The target was a DUF4102 domain-containing protein from Pseudomonadota.

Target sequence: MPLKDVEIKAAKPGAKPLRMFDGGGMYLEVMPDEAKYWRLKYRYAGKEKRLAFGVYPEVSLKAARELRDKARELLRQGVDPGEHRKTVKTA

Starting minibinder sequence: DEEDERRWFEEARRPFLRALRRYLSSPPSSEAAEAELESVARRLAARGGDFGAYFYFYFSLVVSKRQ

Backbone model:
């Protein structure tokens, strides 16, 4: 099931990072020091890769989902979202 | 090392957030504010790694939503 803000706020870190999955390869990684990072796990060119979307709650659950969807759109187009730094705005 | 990447990311967020706040406080049509934010985002993204890509990716999302 997808995440809800109440679950994220109630999350208690252990000695190891906790991963709370939202779907589509996206999860919130809750660190032992209580830092919470949005991560996307994906495959590109036969390799498993990850990227970070930022820190909860600075990046909201809604914003993280939008970033995930954008990254997955790039993947569908054959572009690695982790290396998408060469961008020309399309008119 | 992932711990080094996280530490760098925490430090790098500060100038990015400052530029982002300036951009969001400007008119959406402000080319100067957008260029400043893009410049910061590109510089940070050039470092690479799991966390580096965030800066340019988030910049692109924010700009597209304001137009």
């Amino acid at each position: 099931m997808p995440l809800k803000d109440v679950e994220i706020k109630a999350a208690k870190p252990g000695a190891k990072p906790l991963r709370m999955f939202d779907g589509g390869g996206m999860y919130l990684e809750v660190m032992p020091d209580e830092a919470k990072y949005w991560r996307l796990k994906y495959r590109y060119a036969g390799k498993e890769k990850r990227l970070a979307f930022g820190v909860y709650p600075e990046v909201s659950l809604k914003a993280a989902r939008e970033l995930r969807d954008k990254a997955r759109e790039l993947l569908r187009q054959g572009v690695d979202p982790g290396e998408h730094r060469k961008t020309v705005k399309t008119a | 090392d992932e711990e080094d990447e996280r530490r760098w990311f925490e430090e790098a967020r500060r100038p990015f957030l400052r530029a982002l706040r300036r951009y969001l406080s400007s008119p959406p049509s402000s080319e100067a504010a957008e260029a400043e934010l893009e410049s910061v985002a590109r510089r940070l993204a050039a470092r690479g790694g799991d966390f580096g890509a965030y800066f340019y990716f988030y910049f692109s999302l924010v700009v597209s939503k304001r137009q």

Every structure and binding outcome here came from computation rather than experiment.

Design 1 combined R42A/L61Y. Binder R42, on helix 2, had hydrogen-bonded to the backbone of target R85, while L61, on helix 3, had rested against target E66 and L67. Carrying both substitutions, the binder was predicted to bind far better than the start, and it became the incumbent. A42 made no lasting contact, whereas Y61 kept the leucine's packing and added a hydrogen bond to target E66. Binder Y54 also traded target V59 for A52. The new hydrogen bond was a plausible contributor, but neither substitution was tested alone.

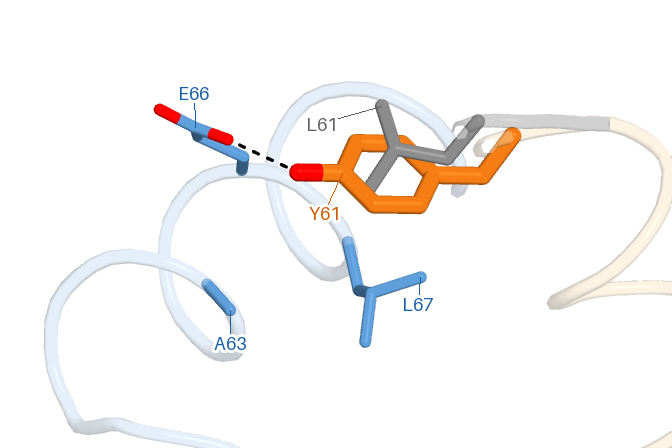
L61Y beside target A63, E66 and L67, with the old side chain gray, the new one orange and target residues blue. Each close-up shows one of several predicted models, with close polar atoms joined by dashes; a bond that most other predictions lack is treated as absent in the text.

Design 2 made F57L on helix 3, where the phenylalanine had nestled among target L51, F53, L67, K70, A71, L74 and P81. Predicted binding after F57L was reduced, and the incumbent stayed. Leucine reached only target F53, and several other packing contacts shifted. It was probably too small to fill this largely hydrophobic pocket.

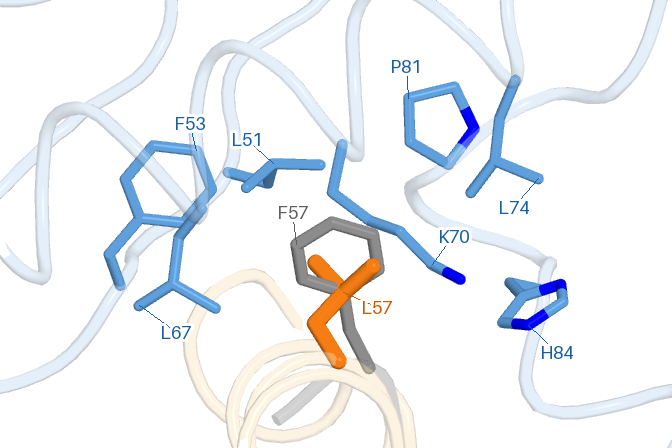
F57L among target L51, F53, L67, K70, L74, P81 and H84.

Design 3 introduced F51Q, replacing a helix 3 ring that had lain against target Y37, R39 and A52. The substitution lowered predicted affinity and was dropped. Glutamine only grazed target R39 and A52, and neighboring binder D50 lost its backbone hydrogen bond to target A52. The ring likely helped seat this end of the helix on the target's strands.

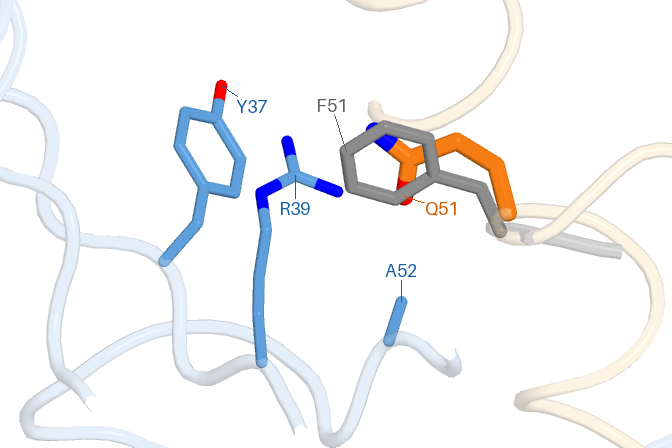
F51Q with target Y37, R39 and A52.

Design 4 evaluated E38L, at a helix 2 position with no persistent target contact. The result was modelled as a looser binder than the incumbent. Leucine made no lasting contact either, while binder Y54 lost touch with target A52 and binder F57 with target L51. Contacts at position 38 did not explain the decline.

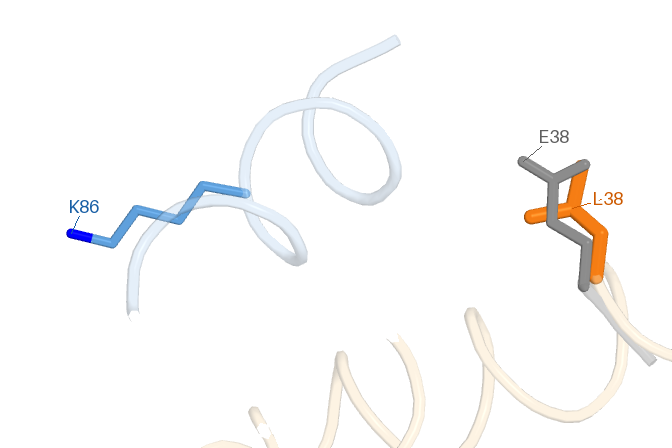
E38L shown with target K86.

Design 5 made Y58W on helix 3, where tyrosine had leaned on target L67. Carrying Y58W, the binder was severely impaired in predicted binding relative to the incumbent. Tryptophan touched target V59 as well as L67, but binder D50 stopped packing against target R50. The larger ring may have nudged the helix out of its best fit.

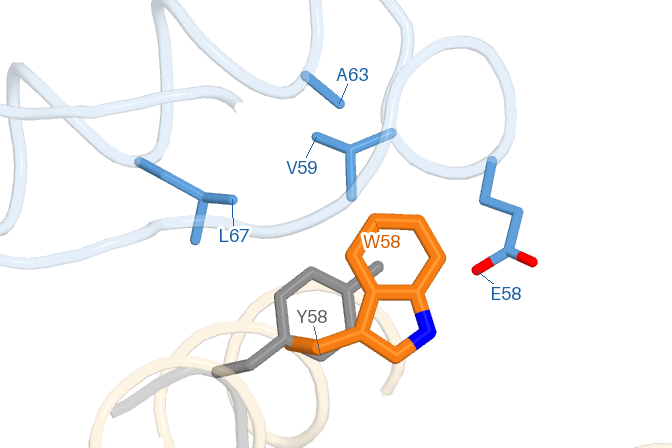
Y58W near target E58, V59, A63 and L67.

Design 6 paired D50E/Y61N on helix 3. Binder D50 had formed salt bridges with target R39 and R50 and a backbone hydrogen bond with target A52; binder Y61 had hydrogen-bonded to target E66 and covered E66 and L67. Computed binding after the pair was reduced, so neither was kept. E50 preserved the aspartate's contacts, while N61 touched target L67 and K70 but let go of E66. That loss may have mattered, though this design could not apportion the cost.

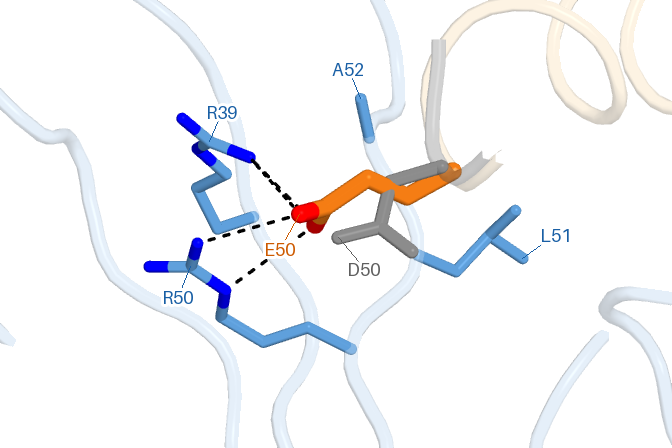
D50E with target R39, R50, L51 and A52.

Design 7 introduced Y54F, removing the hydroxyl from a helix 3 ring that had sat on target A52, F53 and G54. The substitution enhanced predicted affinity and joined R42A/L61Y in the incumbent. Phenylalanine kept the same contacts. The hydroxyl had made no hydrogen bond to the target, so its removal probably spared the cost of partly burying an unpaired polar group.

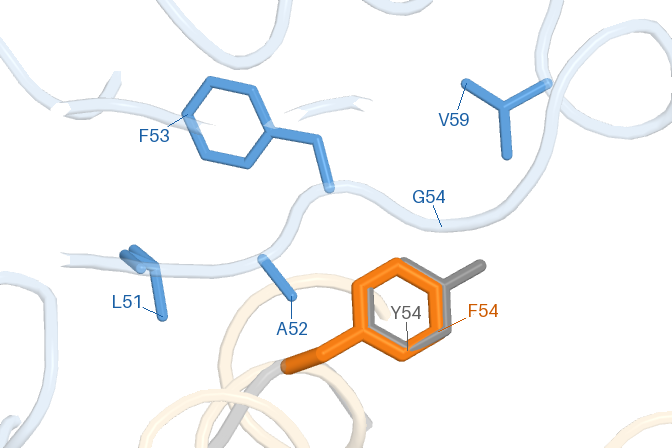
Y54F beside target L51, A52, F53, G54 and V59.

Design 8 evaluated Y56Q on helix 3. The tyrosine had lain along target loop residues H84, R85 and K86 and hydrogen-bonded to the R85 backbone. The resulting binder was expected to bind more loosely than the incumbent. Glutamine merely brushed target H84, suggesting that the loop needed the breadth and reach of the tyrosine.

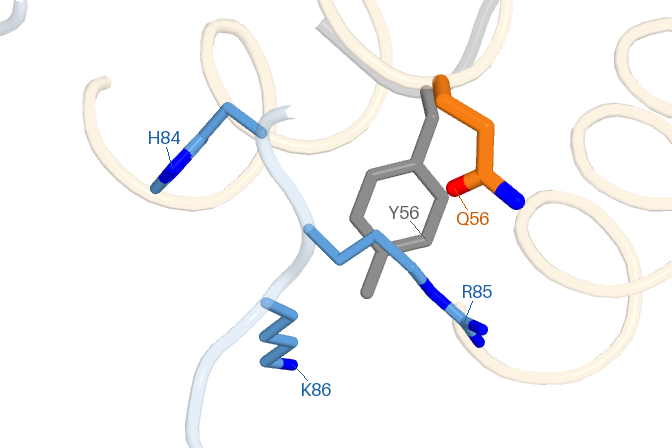
Y56Q alongside target H84, R85 and K86.

Design 9 made D50E alone, lengthening the acid that had bridged target R39 and R50. With this substitution, the binder was impaired in modelled binding relative to the incumbent. Glutamate retained the salt bridges and the backbone bond to target A52, and added contact with target L51, while binder Y61 lost its contact with target K70. The contacts gave little explanation; a longer, more flexible side chain perhaps cost more to hold in place.

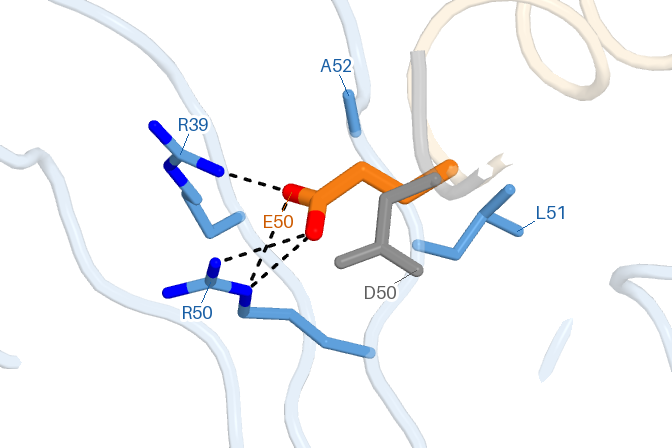
D50E as a single substitution, near target R39, R50, L51 and A52.

Design 10 put D50V at the same position, where aspartate had engaged target R39, R50 and the A52 backbone. Predicted binding after D50V fell steeply, and the binder could not be placed on the target with confidence. Valine offered the arginines no countercharge, and its branched side chain was a poor match for a helix. Together with D50E, this suggested that both charge and short length mattered.

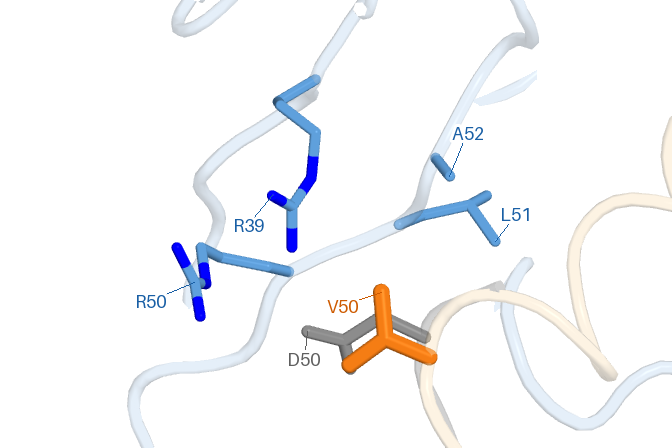
D50V laid onto the incumbent's pose, with target R39, R50, L51 and A52.

Design 11 introduced F54V, replacing the ring that had covered target A52, F53 and G54. The substitution sharply reduced computed affinity and was discarded. Valine still met target A52 and F53 but no longer reached G54, and binder D50 lost its packing on target R50. The open surface over the glycine apparently suited a flat ring, which both tyrosine and phenylalanine had supplied.

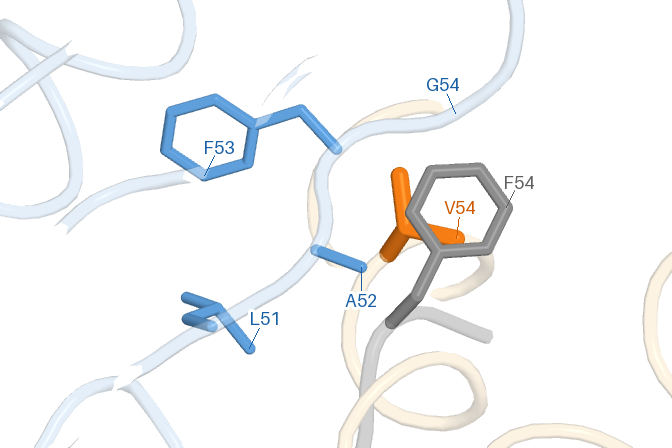
F54V next to target L51, A52, F53 and G54.

Design 12 evaluated L17R on helix 1, where leucine had rested against target E58. The result was predicted to bind more tightly than the incumbent and replaced it. Arginine formed a salt bridge with E58, likely a better match for an acidic loop residue than a hydrocarbon. Elsewhere, target K86 gained a salt bridge from binder E34 and a backbone hydrogen bond from binder Y56, which may also have helped.

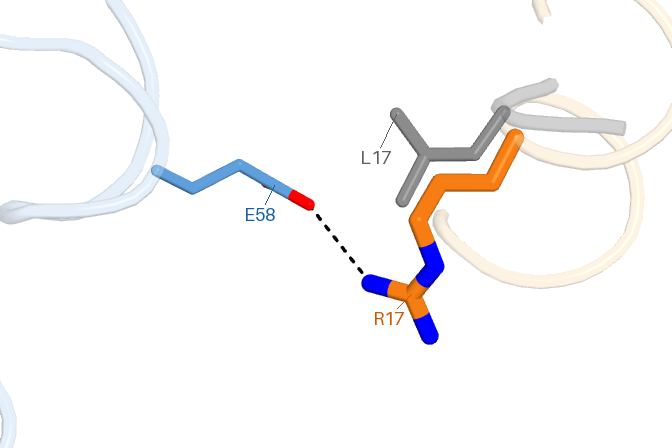
L17R with target E58.

Design 13 made R17P, exchanging the arginine that had paired with target E58. Carrying proline, the binder fell far below the incumbent in predicted binding. No reliable bound arrangement emerged. Beyond removing the charge, proline probably distorted helix 1, since it could not donate a backbone hydrogen bond.

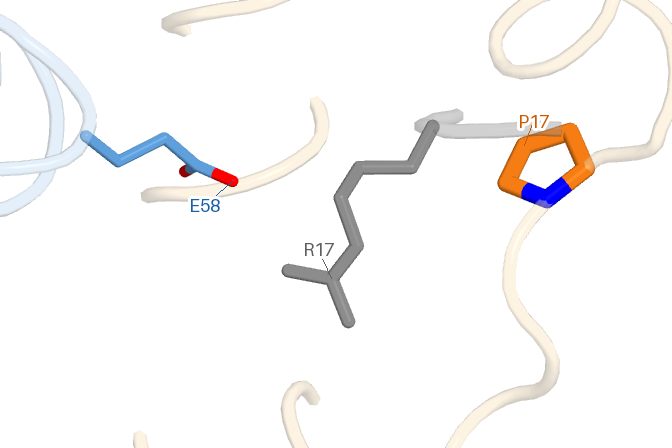
R17P superimposed on the incumbent's pose, with target E58.

Design 14 introduced R13H on helix 1. The arginine had lain against target V55 and formed a salt bridge with target E58. Modelled binding after R13H was greatly reduced, leaving the incumbent in place. Histidine held no stable contact, and binder E34 and Y56 both disengaged from target K86. Shorter and mostly uncharged, histidine presumably could replace neither the arginine's reach nor its charge.

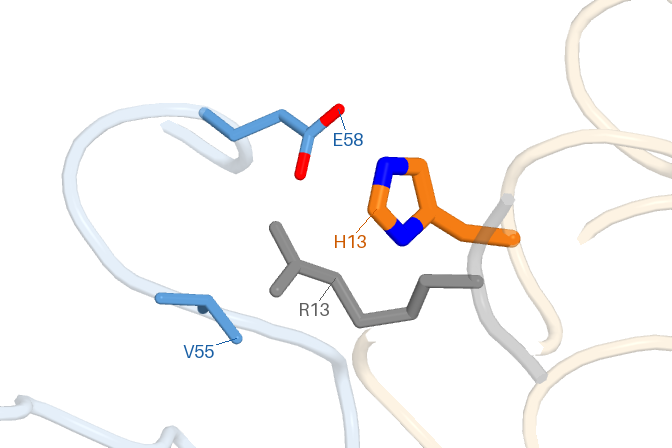
R13H near target V55 and E58.

Design 15 made F51S, at the ring that had contacted target Y37, R39 and A52. The substitution reduced expected affinity and was not retained. Serine only skimmed target A52, and salt bridges from binder E2 to target R39 and from binder E34 to target K86 disappeared. As with glutamine, a smaller polar residue seemed unable to stand in for aromatic packing.

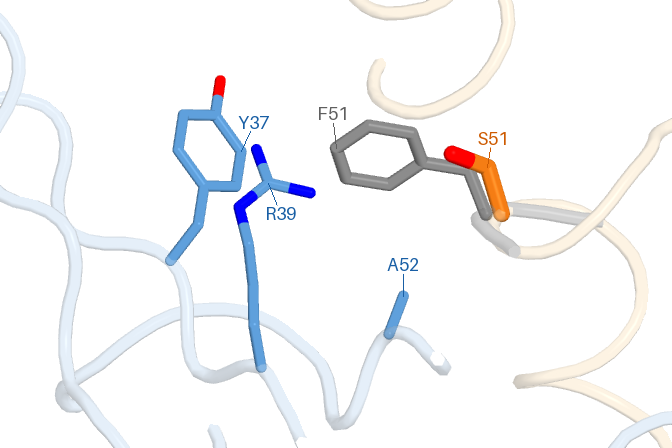
F51S beside target Y37, R39 and A52.

Design 16 evaluated Y56Q again, now with R17 present. Here the tyrosine had packed against target R85 and K86 and hydrogen-bonded to the K86 backbone. The result was computed to be a much looser binder than the incumbent. Glutamine touched target R85 and bonded to its backbone, but target K86 lost both this partner and binder E34. A hydrogen bond evidently did not make up for the ring's coverage of the loop.

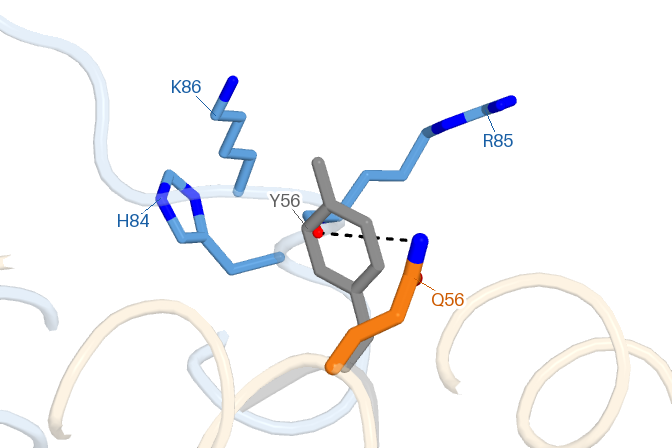
Y56Q in the R17 background, with target H84, R85 and K86.

Design 17 made R13F, at the arginine that had spanned target V55 and E58. Carrying R13F, the binder was heavily impaired in predicted binding compared with the incumbent. Phenylalanine lay against target G54 and E58 without a salt bridge, while binder F9 gained contact with target V55 and binder F57 with target L74. Read alongside R13H, this implied that positive charge mattered more here than added packing.

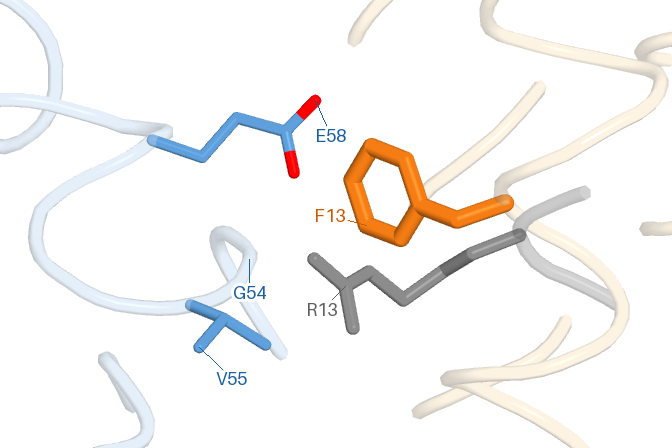
R13F with target G54, V55 and E58.

Design 18 introduced A45H on helix 2, where alanine had made only glancing contact with target R85. Predicted binding after A45H was reduced, and alanine stayed. Histidine made faint contact with target G82, E83 and K86. It may have added bulk beside the loop without earning a firm interaction, though the contacts did not settle this.

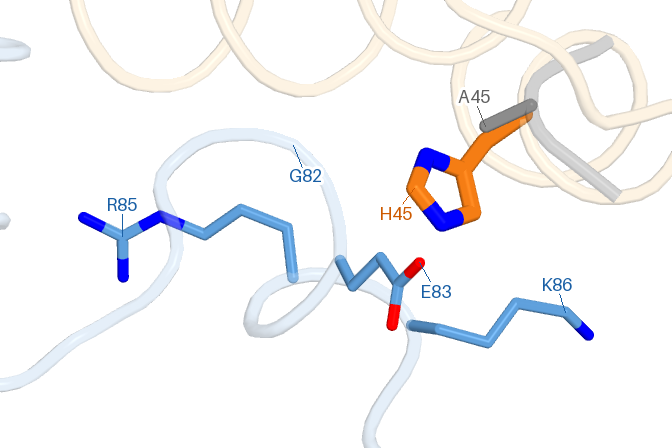
A45H near target G82, E83, R85 and K86.

Design 19 combined A46S/Y58E. Binder A46, on helix 2, had no regular target partner, and binder Y58 had leaned on target L67. The substitutions greatly reduced predicted affinity and were dropped. S46 stayed out of contact, and binder E58 scarcely met target L67. Binder R17 gained packing on target E58, but binder E34 and D50 lost target K86 and L51, respectively. An acid beside a hydrophobic residue was a plausible cause, although the two substitutions were not separated.

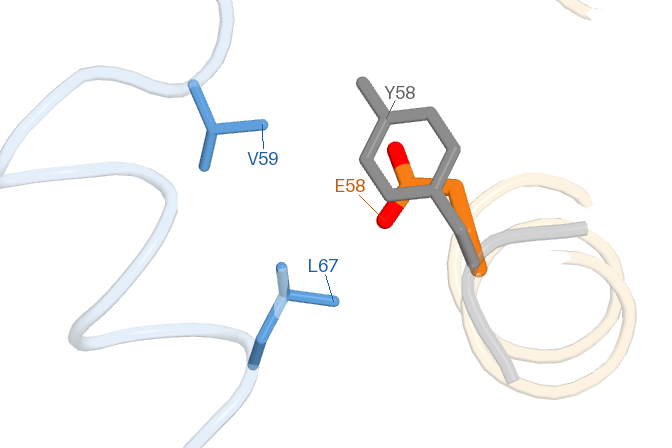
Y58E beside target V59 and L67.

The best of the series was design 12, carrying L17R/R42A/Y54F/L61Y. It was predicted to bind far better than the start, with a confidently modelled interface.

Final sequence: DEEDERRWFEEARRPFRRALRRYLSSPPSSEAAEAELESVAARLAARGGDFGAFFYFYFSYVVSKRQ

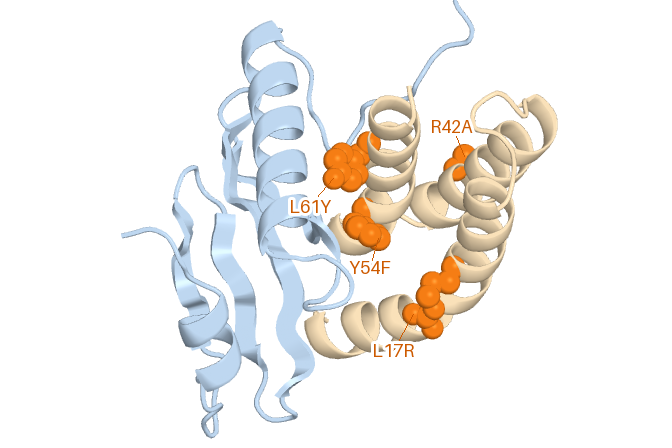
The final complex, with the target pale blue, the binder pale orange and side chains that differ from the start as orange spheres.

For this target, the predictions favored an aromatic face on binder helix 3: F51 against target Y37, R39 and A52; F54 over target A52 to G54; F57 in the pocket around target F53 and L67; Y58 on target L67; and Y56 along the target's R85–K86 loop. Binder Y61 added a hydrogen bond to target E66, though its gain was seen only together with R42A. Around these rings, the predictions favored complementary charges: a short acid at binder position 50 for target R39 and R50, and arginines at binder positions 13 and 17 for target E58.

They disfavored swapping the binder's rings for smaller aliphatic or polar side chains, restoring the hydroxyl at 54, adding bulk at 45 or 58, removing the charge at 13, 38 or 50, and placing proline at 17. Matching shape and charge appeared to matter more than simply touching more of the target.